Edits to a nanobody directed against a SnoaL-like protein

The target was a SnoaL-like protein from Nocardiopsaceae.

Target sequence: MNESALPAHRDPAEAARELFRRHTAALAARDLDRVVANYEEDAVIVRFDTVARGRAEIRAFFDRYLALDPEPRAAVAVNVTEDVVTYHVRLRLDGEPVDGFGTLVLRNGRFWRQTAAFVPAVIAGSGDSRRGPAH

Starting nanobody, numbered sequentially along the chain: QVQLVETGGGLVQAGGSLRLSCATSGFTISSYVMGWYRQAPGKERELVASISRRGRTNYADSVKGRFTISRDNAKNTISLEMNSLKPDDTAVYYCNIIDRYNFGFENWGQGTQVTVSS

Folding the sequences together gives this model.
Amino acid sequence: MNESALPAHRDPAEAARELFRRHTAALAARDLDRVVANYEEDAVIVRFDTVARGRAEIRAFFDRYLALDPEPRAAVAVNVTEDVVTYHVRLRLDGEPVDGFGTLVLRNGRFWRQTAAFVPAVIAGSGDSRRGPAH
Amino acid sequence: QVQLVETGGGLVQAGGSLRLSCATSGFTISSYVMGWYRQAPGKERELVASISRRGRTNYADSVKGRFTISRDNAKNTISLEMNSLKPDDTAVYYCNIIDRYNFGFENWGQGTQVTVSS
Repeated sequence: MNESALPAHRDPAEAARELFRRHTAALAARDLDRVVANYEEDAVIVRFDTVARGRAEIRAFFDRYLALDPEPRAAVAVNVTEDVVTYHVRLRLDGEPVDGFGTLVLRNGRFWRQTAAFVPAVIAGSGDSRRGPAH
Repeated sequence: QVQLVETGGGLVQAGGSLRLSCATSGFTISSYVMGWYRQAPGKERELVASISRRGRTNYADSVKGRFTISRDNAKNTISLEMNSLKPDDTAVYYCNIIDRYNFGFENWGQGTQVTVSS
């Protein structure tokens, strides 16, 4: 069996980008086993409101994320090095537009550290034609 | 001050039914996705059911088809109807919000114990 469609596995930046792609695909499929498998056993996700340490807490984190019925809209920016992915994405959470920002640090081909934040869409008051919530 | 008060638990035989209720105060549930969680001894608290502001529901695979979450925004309550209960459903059950920026209040309620005997 040959997985010839894989990017060059000796190119660390391409491997990091591929992992990010698999991660976002697993989330879109709501496949939490695959989502959690992308993380190191001792991985940590840090948000302003919470910290998830280890795969069990990371699974609980993503259970709650998926309960918001996320709908991806755009990858505004994704920058990659051999072991860092930084991203700015737009999505809807519970029907509302948000900007998502984060950084993923890789170790051993998996996510080891992650920061993440969702904020109200940056230009919601100027670029959103809906009567959206004011903050 | 936010309060979450879970009631309706008890001891029930396998195959039985219970209906849990969560009375909330200090916030308006109509603004949030609401969730029911459970925690068995020695295990992590897990989300078992959620209901969006518009009424869309999600269930953990282990309870799908047996549990039904509902909300009553006028009474500021959410409920969990549990049917065909199994011993593996034995846990303390909790409610909380699920928010875009803040996944839950840090101050959980005391929960309500559900015990399913074989």

None of these binders was made or assayed, and every structure and binding outcome described here is a prediction.

(1) R100S, in CDR3, was predicted to make the binder adhere less well than the starting design, which remained the incumbent (the best design so far). The binder's Arg100 had rested against target Leu93 and Glu96. Serine kept Leu93 and formed a backbone hydrogen bond to target Arg47, but no longer reached Glu96, and binder Leu47 lost contact with target Asp63. A long, positive side chain probably suited this partly greasy, partly acidic patch better.

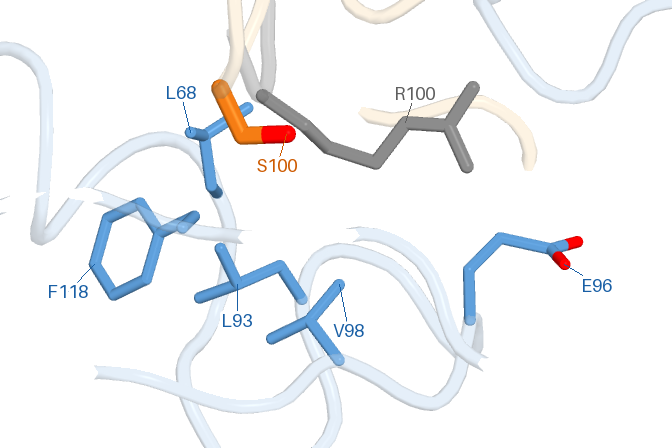
R100S, with the old side chain in gray, the new one in orange, and target residues including Leu93 and Glu96 in blue. Dashes in these pictures mark polar contacts in a single prediction; the text counts only contacts that most of the models share.

(2) R53S+N102S yielded a binder predicted to grip the target more firmly than the incumbent, and both edits were carried forward. In CDR2, Arg53 had formed salt bridges with target Asp94 and Glu96, whereas serine hydrogen-bonded to Asp94 through both backbone and side chain. In CDR3, Ser102 settled against target Asp49, which asparagine had only grazed. Binder Arg100 also gained hydrogen bonds to the backbone of target Leu93 and Asp94, and binder Phe103 reached target Phe118. This comparison could not apportion the gain between the edits.

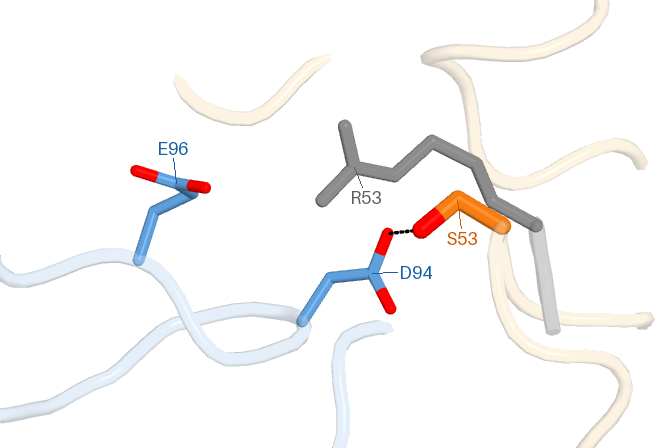
R53S beside target Asp94 and Glu96.

(3) Against the new incumbent, S31N was predicted to leave the nanobody about as good a binder, and it was not retained. Ser31, in CDR1, had only skimmed target Asp94 and Arg130, and asparagine stayed at the fringe of Asp94. Exchanging small polar residues at the rim apparently mattered little.

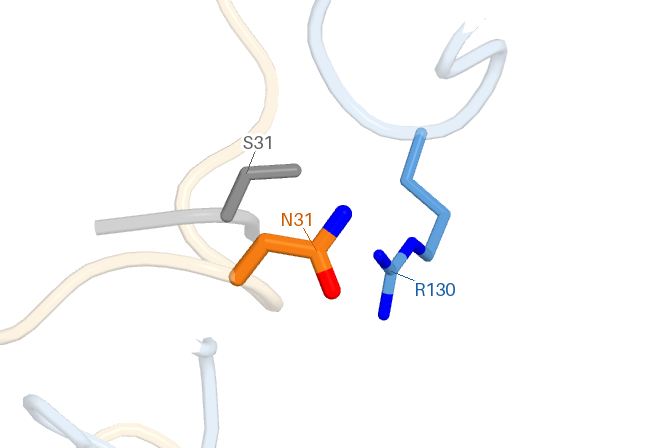
S31N shown with target Arg130.

(4) In the Y32G+R100Y design, predicted recognition of the target was far poorer, and the incumbent stood. Binder position 32 made only marginal contact before or after. Tyrosine at binder position 100 gave up arginine's salt bridge to target Asp94 and its hydrogen bonds to the Leu93 and Asp94 backbone. It lay instead against target Leu93, Val98 and Phe118, while binder Tyr101 lost its hold on target Val98, Phe118 and Val119. The adjacent rings may have competed for one surface, although glycine could also have loosened CDR1.

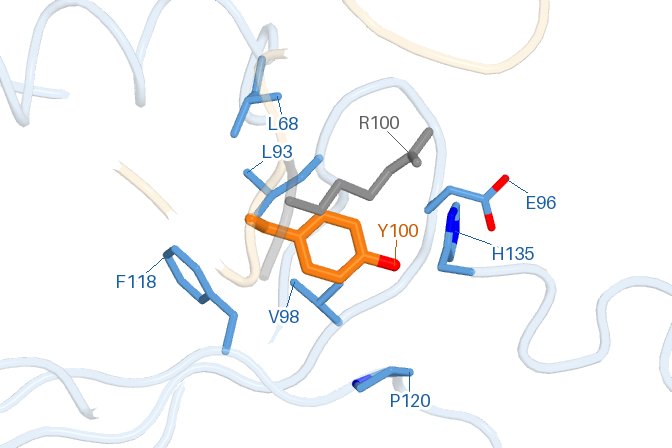
R100Y among target residues including Leu93, Glu96, Val98 and Phe118.

(5) Relative to the incumbent, F105G did not appreciably alter the modelled association and was set aside. Neither residue at this CDR3 position held a stable contact with the target. Binder Phe103 and Gly104 lost backbone hydrogen bonds to target Asp49, while binder Arg54 gained a salt bridge to target Glu71, changes that may have been minor or offset one another.

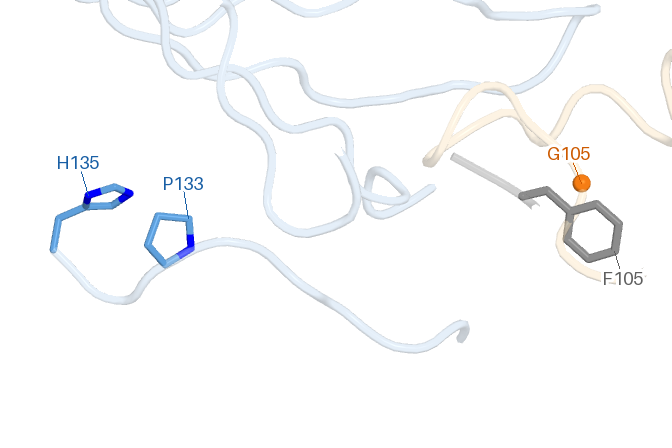
F105G shown with target Pro133 and His135.

(6) The effect of R56T+Y101N was to reduce predicted binding sharply, and neither edit was kept. Threonine in CDR2 removed the salt bridge from binder Arg56 to target Asp69. In CDR3, Tyr101 had covered target Val98, Phe118, Val119 and Pro120, whereas asparagine offered only a hydrogen bond to the Phe118 backbone. Binder Arg100 also lost its polar links to target Leu93 and Asp94. Uncovering the hydrophobic patch was a plausible cause, but its cost could not be separated from that of the lost charge pair.

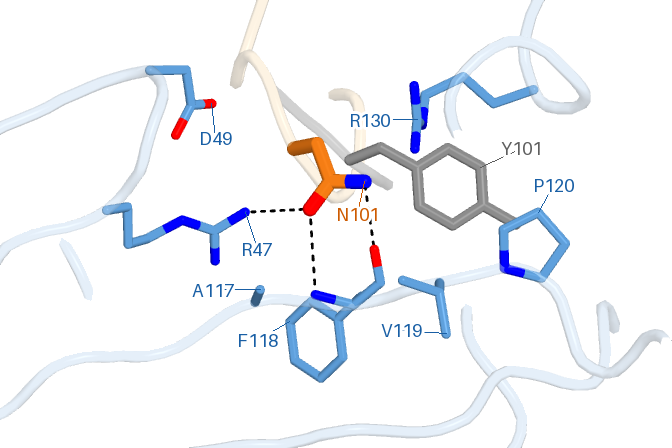
Y101N with target residues including Arg47, Phe118, Val119 and Pro120.

(7) S53N rendered the modelled binder far less adherent than the incumbent, so serine stayed. The binder's Ser53 had engaged target Asp94 through backbone and hydroxyl, but asparagine scarcely met that residue, and binder Gly104 lost its backbone hydrogen bond to target Asp49. Since asparagine can also donate hydrogen bonds, the result suggested that the site depended on serine's particular geometry more than on polarity alone.

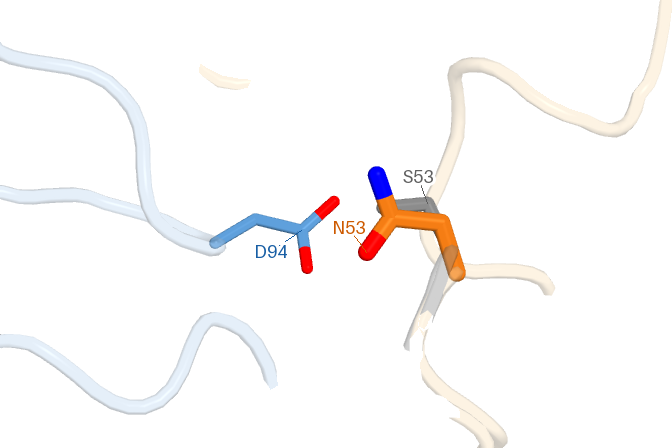
S53N beside target Asp94.

(8) S102R+F103W gave a binder expected to hold the target about as firmly as the incumbent, and the pair was not adopted. Binder Arg102 only brushed target Arg47 and Asp49. Tryptophan at binder position 103 preserved phenylalanine's contacts with target Arg47, Phe61, Arg64 and Tyr65, though not Leu68 or Phe118, and binder Glu106 gained a salt bridge to target Arg64. The site seemed to accept a larger aromatic ring, although opposing effects of the two edits could not be excluded.

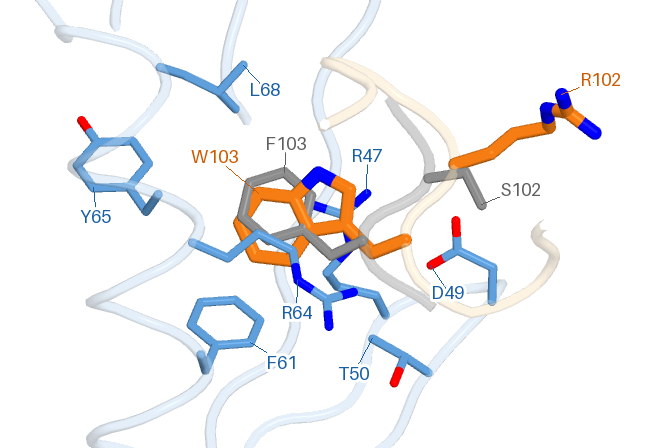
S102R+F103W with target residues including Asp49, Phe61, Arg64 and Tyr65.

(9) G104D was predicted to leave the nanobody neither clearly better nor poorer than the incumbent, which was kept. The binder's Gly104 had made a backbone hydrogen bond to target Asp49, while aspartate made only glancing contact with target Asp49 and Thr50. Binder Arg54 gained a salt bridge to target Glu71, perhaps compensating for the lost bond.

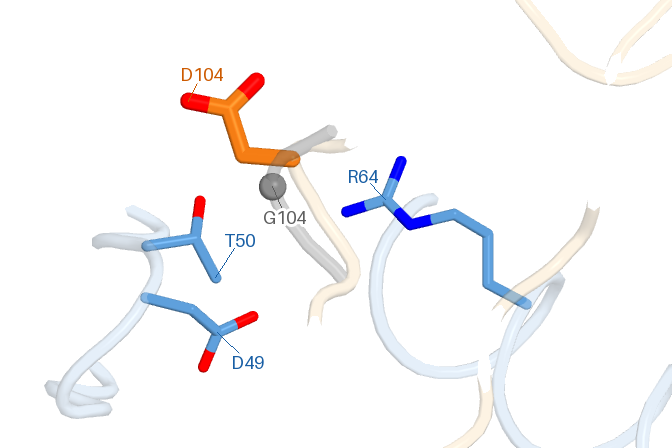
G104D near target Asp49, Thr50 and Arg64.

(10) With I97L+Y101W, computed recognition of the target was poorer, and both edits were dropped. Leucine at binder position 97 touched target Pro133 as isoleucine had. Binder Trp101 retained target Val98, Val119 and Pro120 and added Arg130, but lost Phe118 and the backbone hydrogen bond to Arg47. Binder Arg56 also came near the like-charged target Arg30. The contacts pointed to an imperfect fit of the bulkier ring, although that edit was not examined alone.

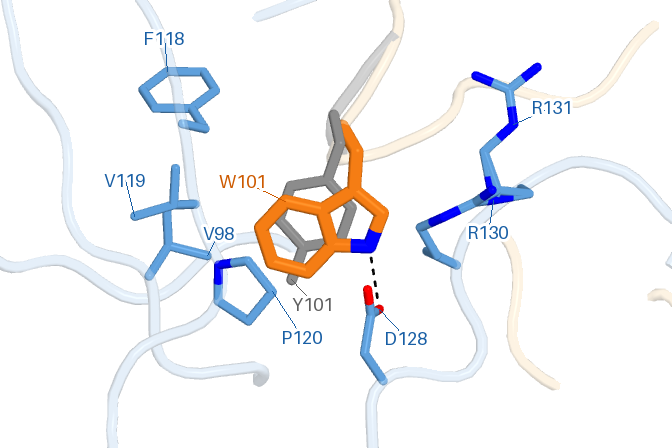
Y101W with target residues including Val98, Phe118, Pro120 and Arg130.

(11) Compared with the incumbent, Y32F+I97M left the predicted association essentially unaltered and was not carried forward. Either ring at binder position 32 made only slight contact, and methionine lost the contact of binder Ile97 with target Pro133. Binder Arg54 meanwhile formed salt bridges with target Asp69 and Glu71. The proline contact thus appeared dispensable or readily offset.

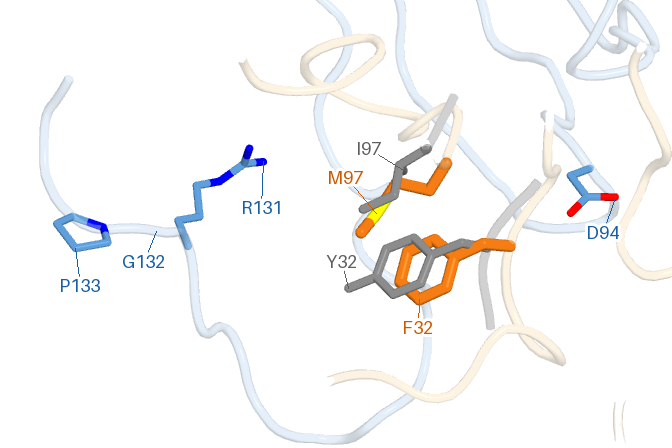
Y32F+I97M with target Asp94, Arg131, Gly132 and Pro133.

(12) N58R boosted predicted binding, and the design became the incumbent. Asn58, in CDR2, had hydrogen-bonded to target Arg30. Arginine exchanged that bond for a salt bridge with target Asp63 and contact with Leu66, both in a helix. Its length probably allowed it to reach the carboxylate while laying its aliphatic stem against the leucine.

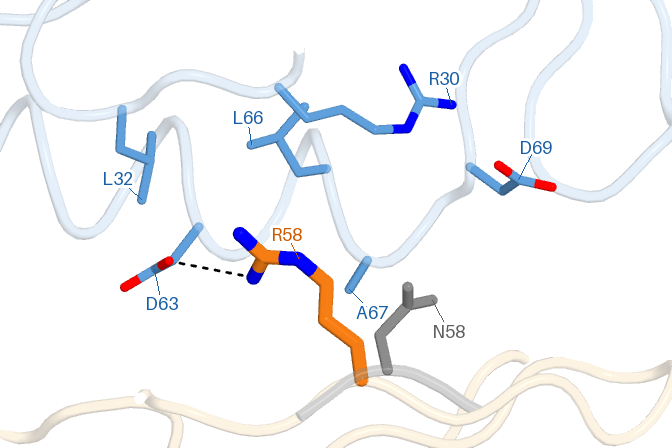
N58R with target residues including Arg30, Asp63 and Leu66.

(13) I98S made the binder cling far less well in the prediction and was discarded. Ile98, in CDR3, had nestled against Arg64 and Leu68 of the target helix, whereas serine hardly reached Leu68. A new backbone hydrogen bond from binder Phe103 to target Arg64 did not make up the loss. This single edit suggested that nonpolar bulk against the helix was a major support of the interface.

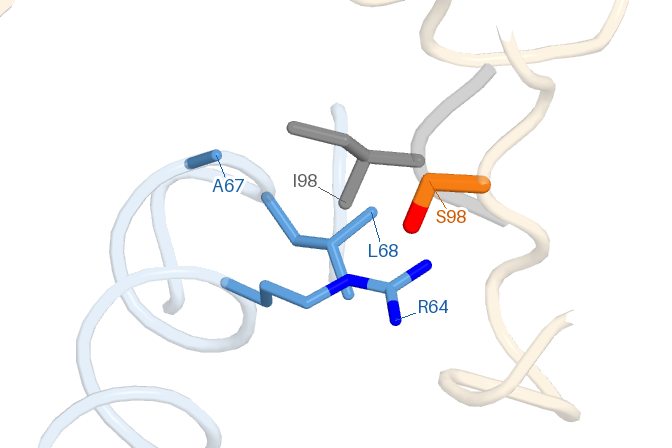
I98S beside target Arg64, Ala67 and Leu68.

(14) S52T produced a binder computed to grip more firmly than the incumbent, which it replaced. Local contacts did not explain the gain, since serine at this CDR2 position had only grazed target Asp94, and threonine only grazed target Ala67, Asp69 and Asp94. Farther away, binder Tyr32 met target Gly132, binder Tyr101 bonded to the backbone of target Arg130, and the backbone of binder Phe103 bonded to target Arg64. Some packing was lost, but so was a like-charge approach between binder Glu44 and target Glu57. The added methyl group may have shifted how the nanobody sat.

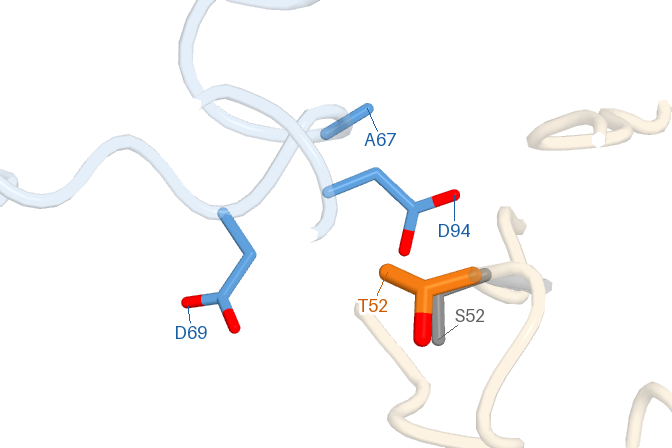
S52T near target Ala67, Asp69 and Asp94.

(15) Against that incumbent, the reversion S53R was predicted to give a poorer binder, and serine was again kept. Arginine recovered its salt bridges with target Asp94 and Glu96, but binder Val2 and Phe27 lost target Pro133, binder Tyr32 lost target Gly132, and binder Glu44 again approached target Glu57. Taken with the asparagine result, this implied that serine's compact hydrogen bonding suited Asp94 better than either larger side chain, even one of complementary charge.

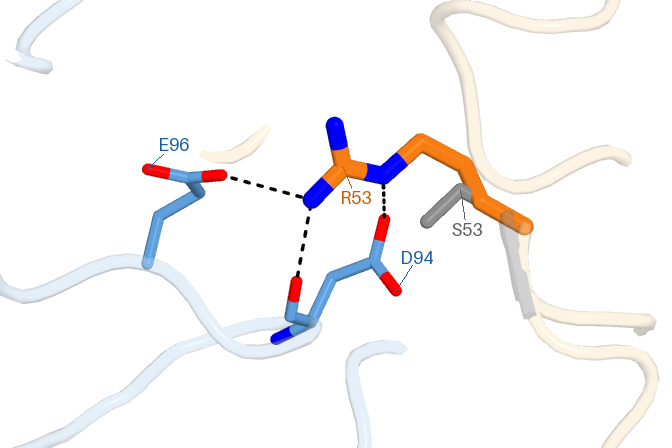
S53R beside target Asp94 and Glu96.

(16) When F105G was applied to the current incumbent, predicted recognition remained about the same, and the edit was not retained. The binder's Phe105 now lay against target Pro133 and His135, and glycine abolished those contacts. Binder Asp99 and Tyr101 also lost links to the target stretch from Arg130 to Gly132, while binder Ser102 gained a backbone hydrogen bond to target Arg47. These particular contacts with the target's terminal loop seemed to contribute little on balance.

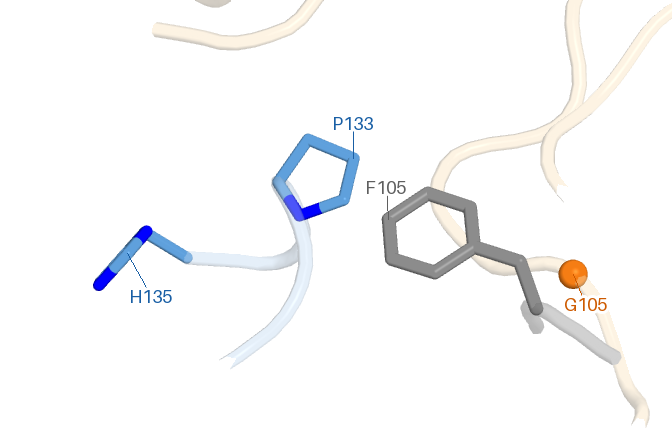
F105G alongside target Pro133 and His135.

(17) R54L essentially left predicted binding as it was, and the incumbent was kept. Both residues at this CDR2 position lay at the margin of target Asp94. Binder Phe103 regained target Arg47, while binder Tyr101 lost its hydrogen bond to target Arg130 and binder Phe105 parted from target His135. The charge appeared unnecessary here, consistent with earlier designs in which Arg54 salt bridges had accompanied no improvement.

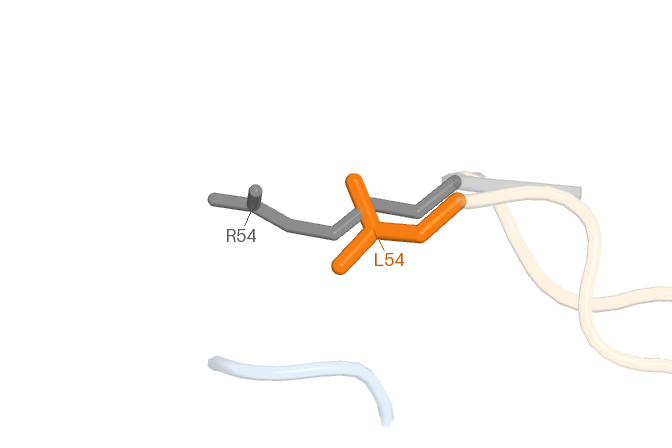
R54L, with no target residue near enough to be drawn.

The best design overall was design 14, carrying S52T+R53S+N58R+N102S. It was predicted to bind far better than the starting nanobody, and its interface was modelled with confidence.

Final sequence: QVQLVETGGGLVQAGGSLRLSCATSGFTISSYVMGWYRQAPGKERELVASITSRGRTRYADSVKGRFTISRDNAKNTISLEMNSLKPDDTAVYYCNIIDRYSFGFENWGQGTQVTVSS

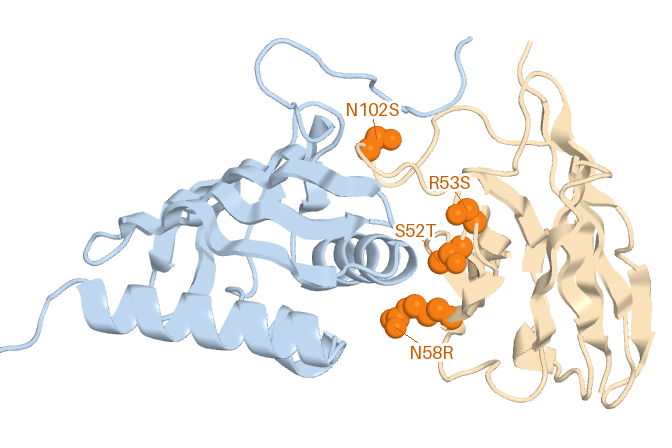
The final complex, with the target in pale blue, the binder in pale orange and the side chains that differ from the start as orange spheres.

The predictions favored a binder whose CDR3 covered the target's hydrophobic surfaces. This called for a bulky aliphatic residue, binder Ile98, against target Arg64 and Leu68, and a long cation, binder Arg100, beside target Leu93, Asp94 and Glu96. Binder Tyr101 was favored over target Val98 and Phe118 to Pro120, although its replacements came only in paired edits. An aromatic ring at binder position 103 faced target Phe61 and Tyr65, with tryptophan apparently tolerated. The separate value of binder Ser102 was not established.

In CDR2, the predictions favored threonine at position 52, serine at 53 to hydrogen-bond with target Asp94, and arginine at 58 to pair with target Asp63. Binder Arg56 supplied a further salt bridge, to target Asp69, whose contribution was not isolated. Binder positions 31, 54, 104 and 105 tolerated the substitutions tried. The changes to avoid were a small polar residue at binder position 98, loss of arginine at 100, a larger polar or charged residue at 53 and, less certainly, replacement of the tyrosine at 101.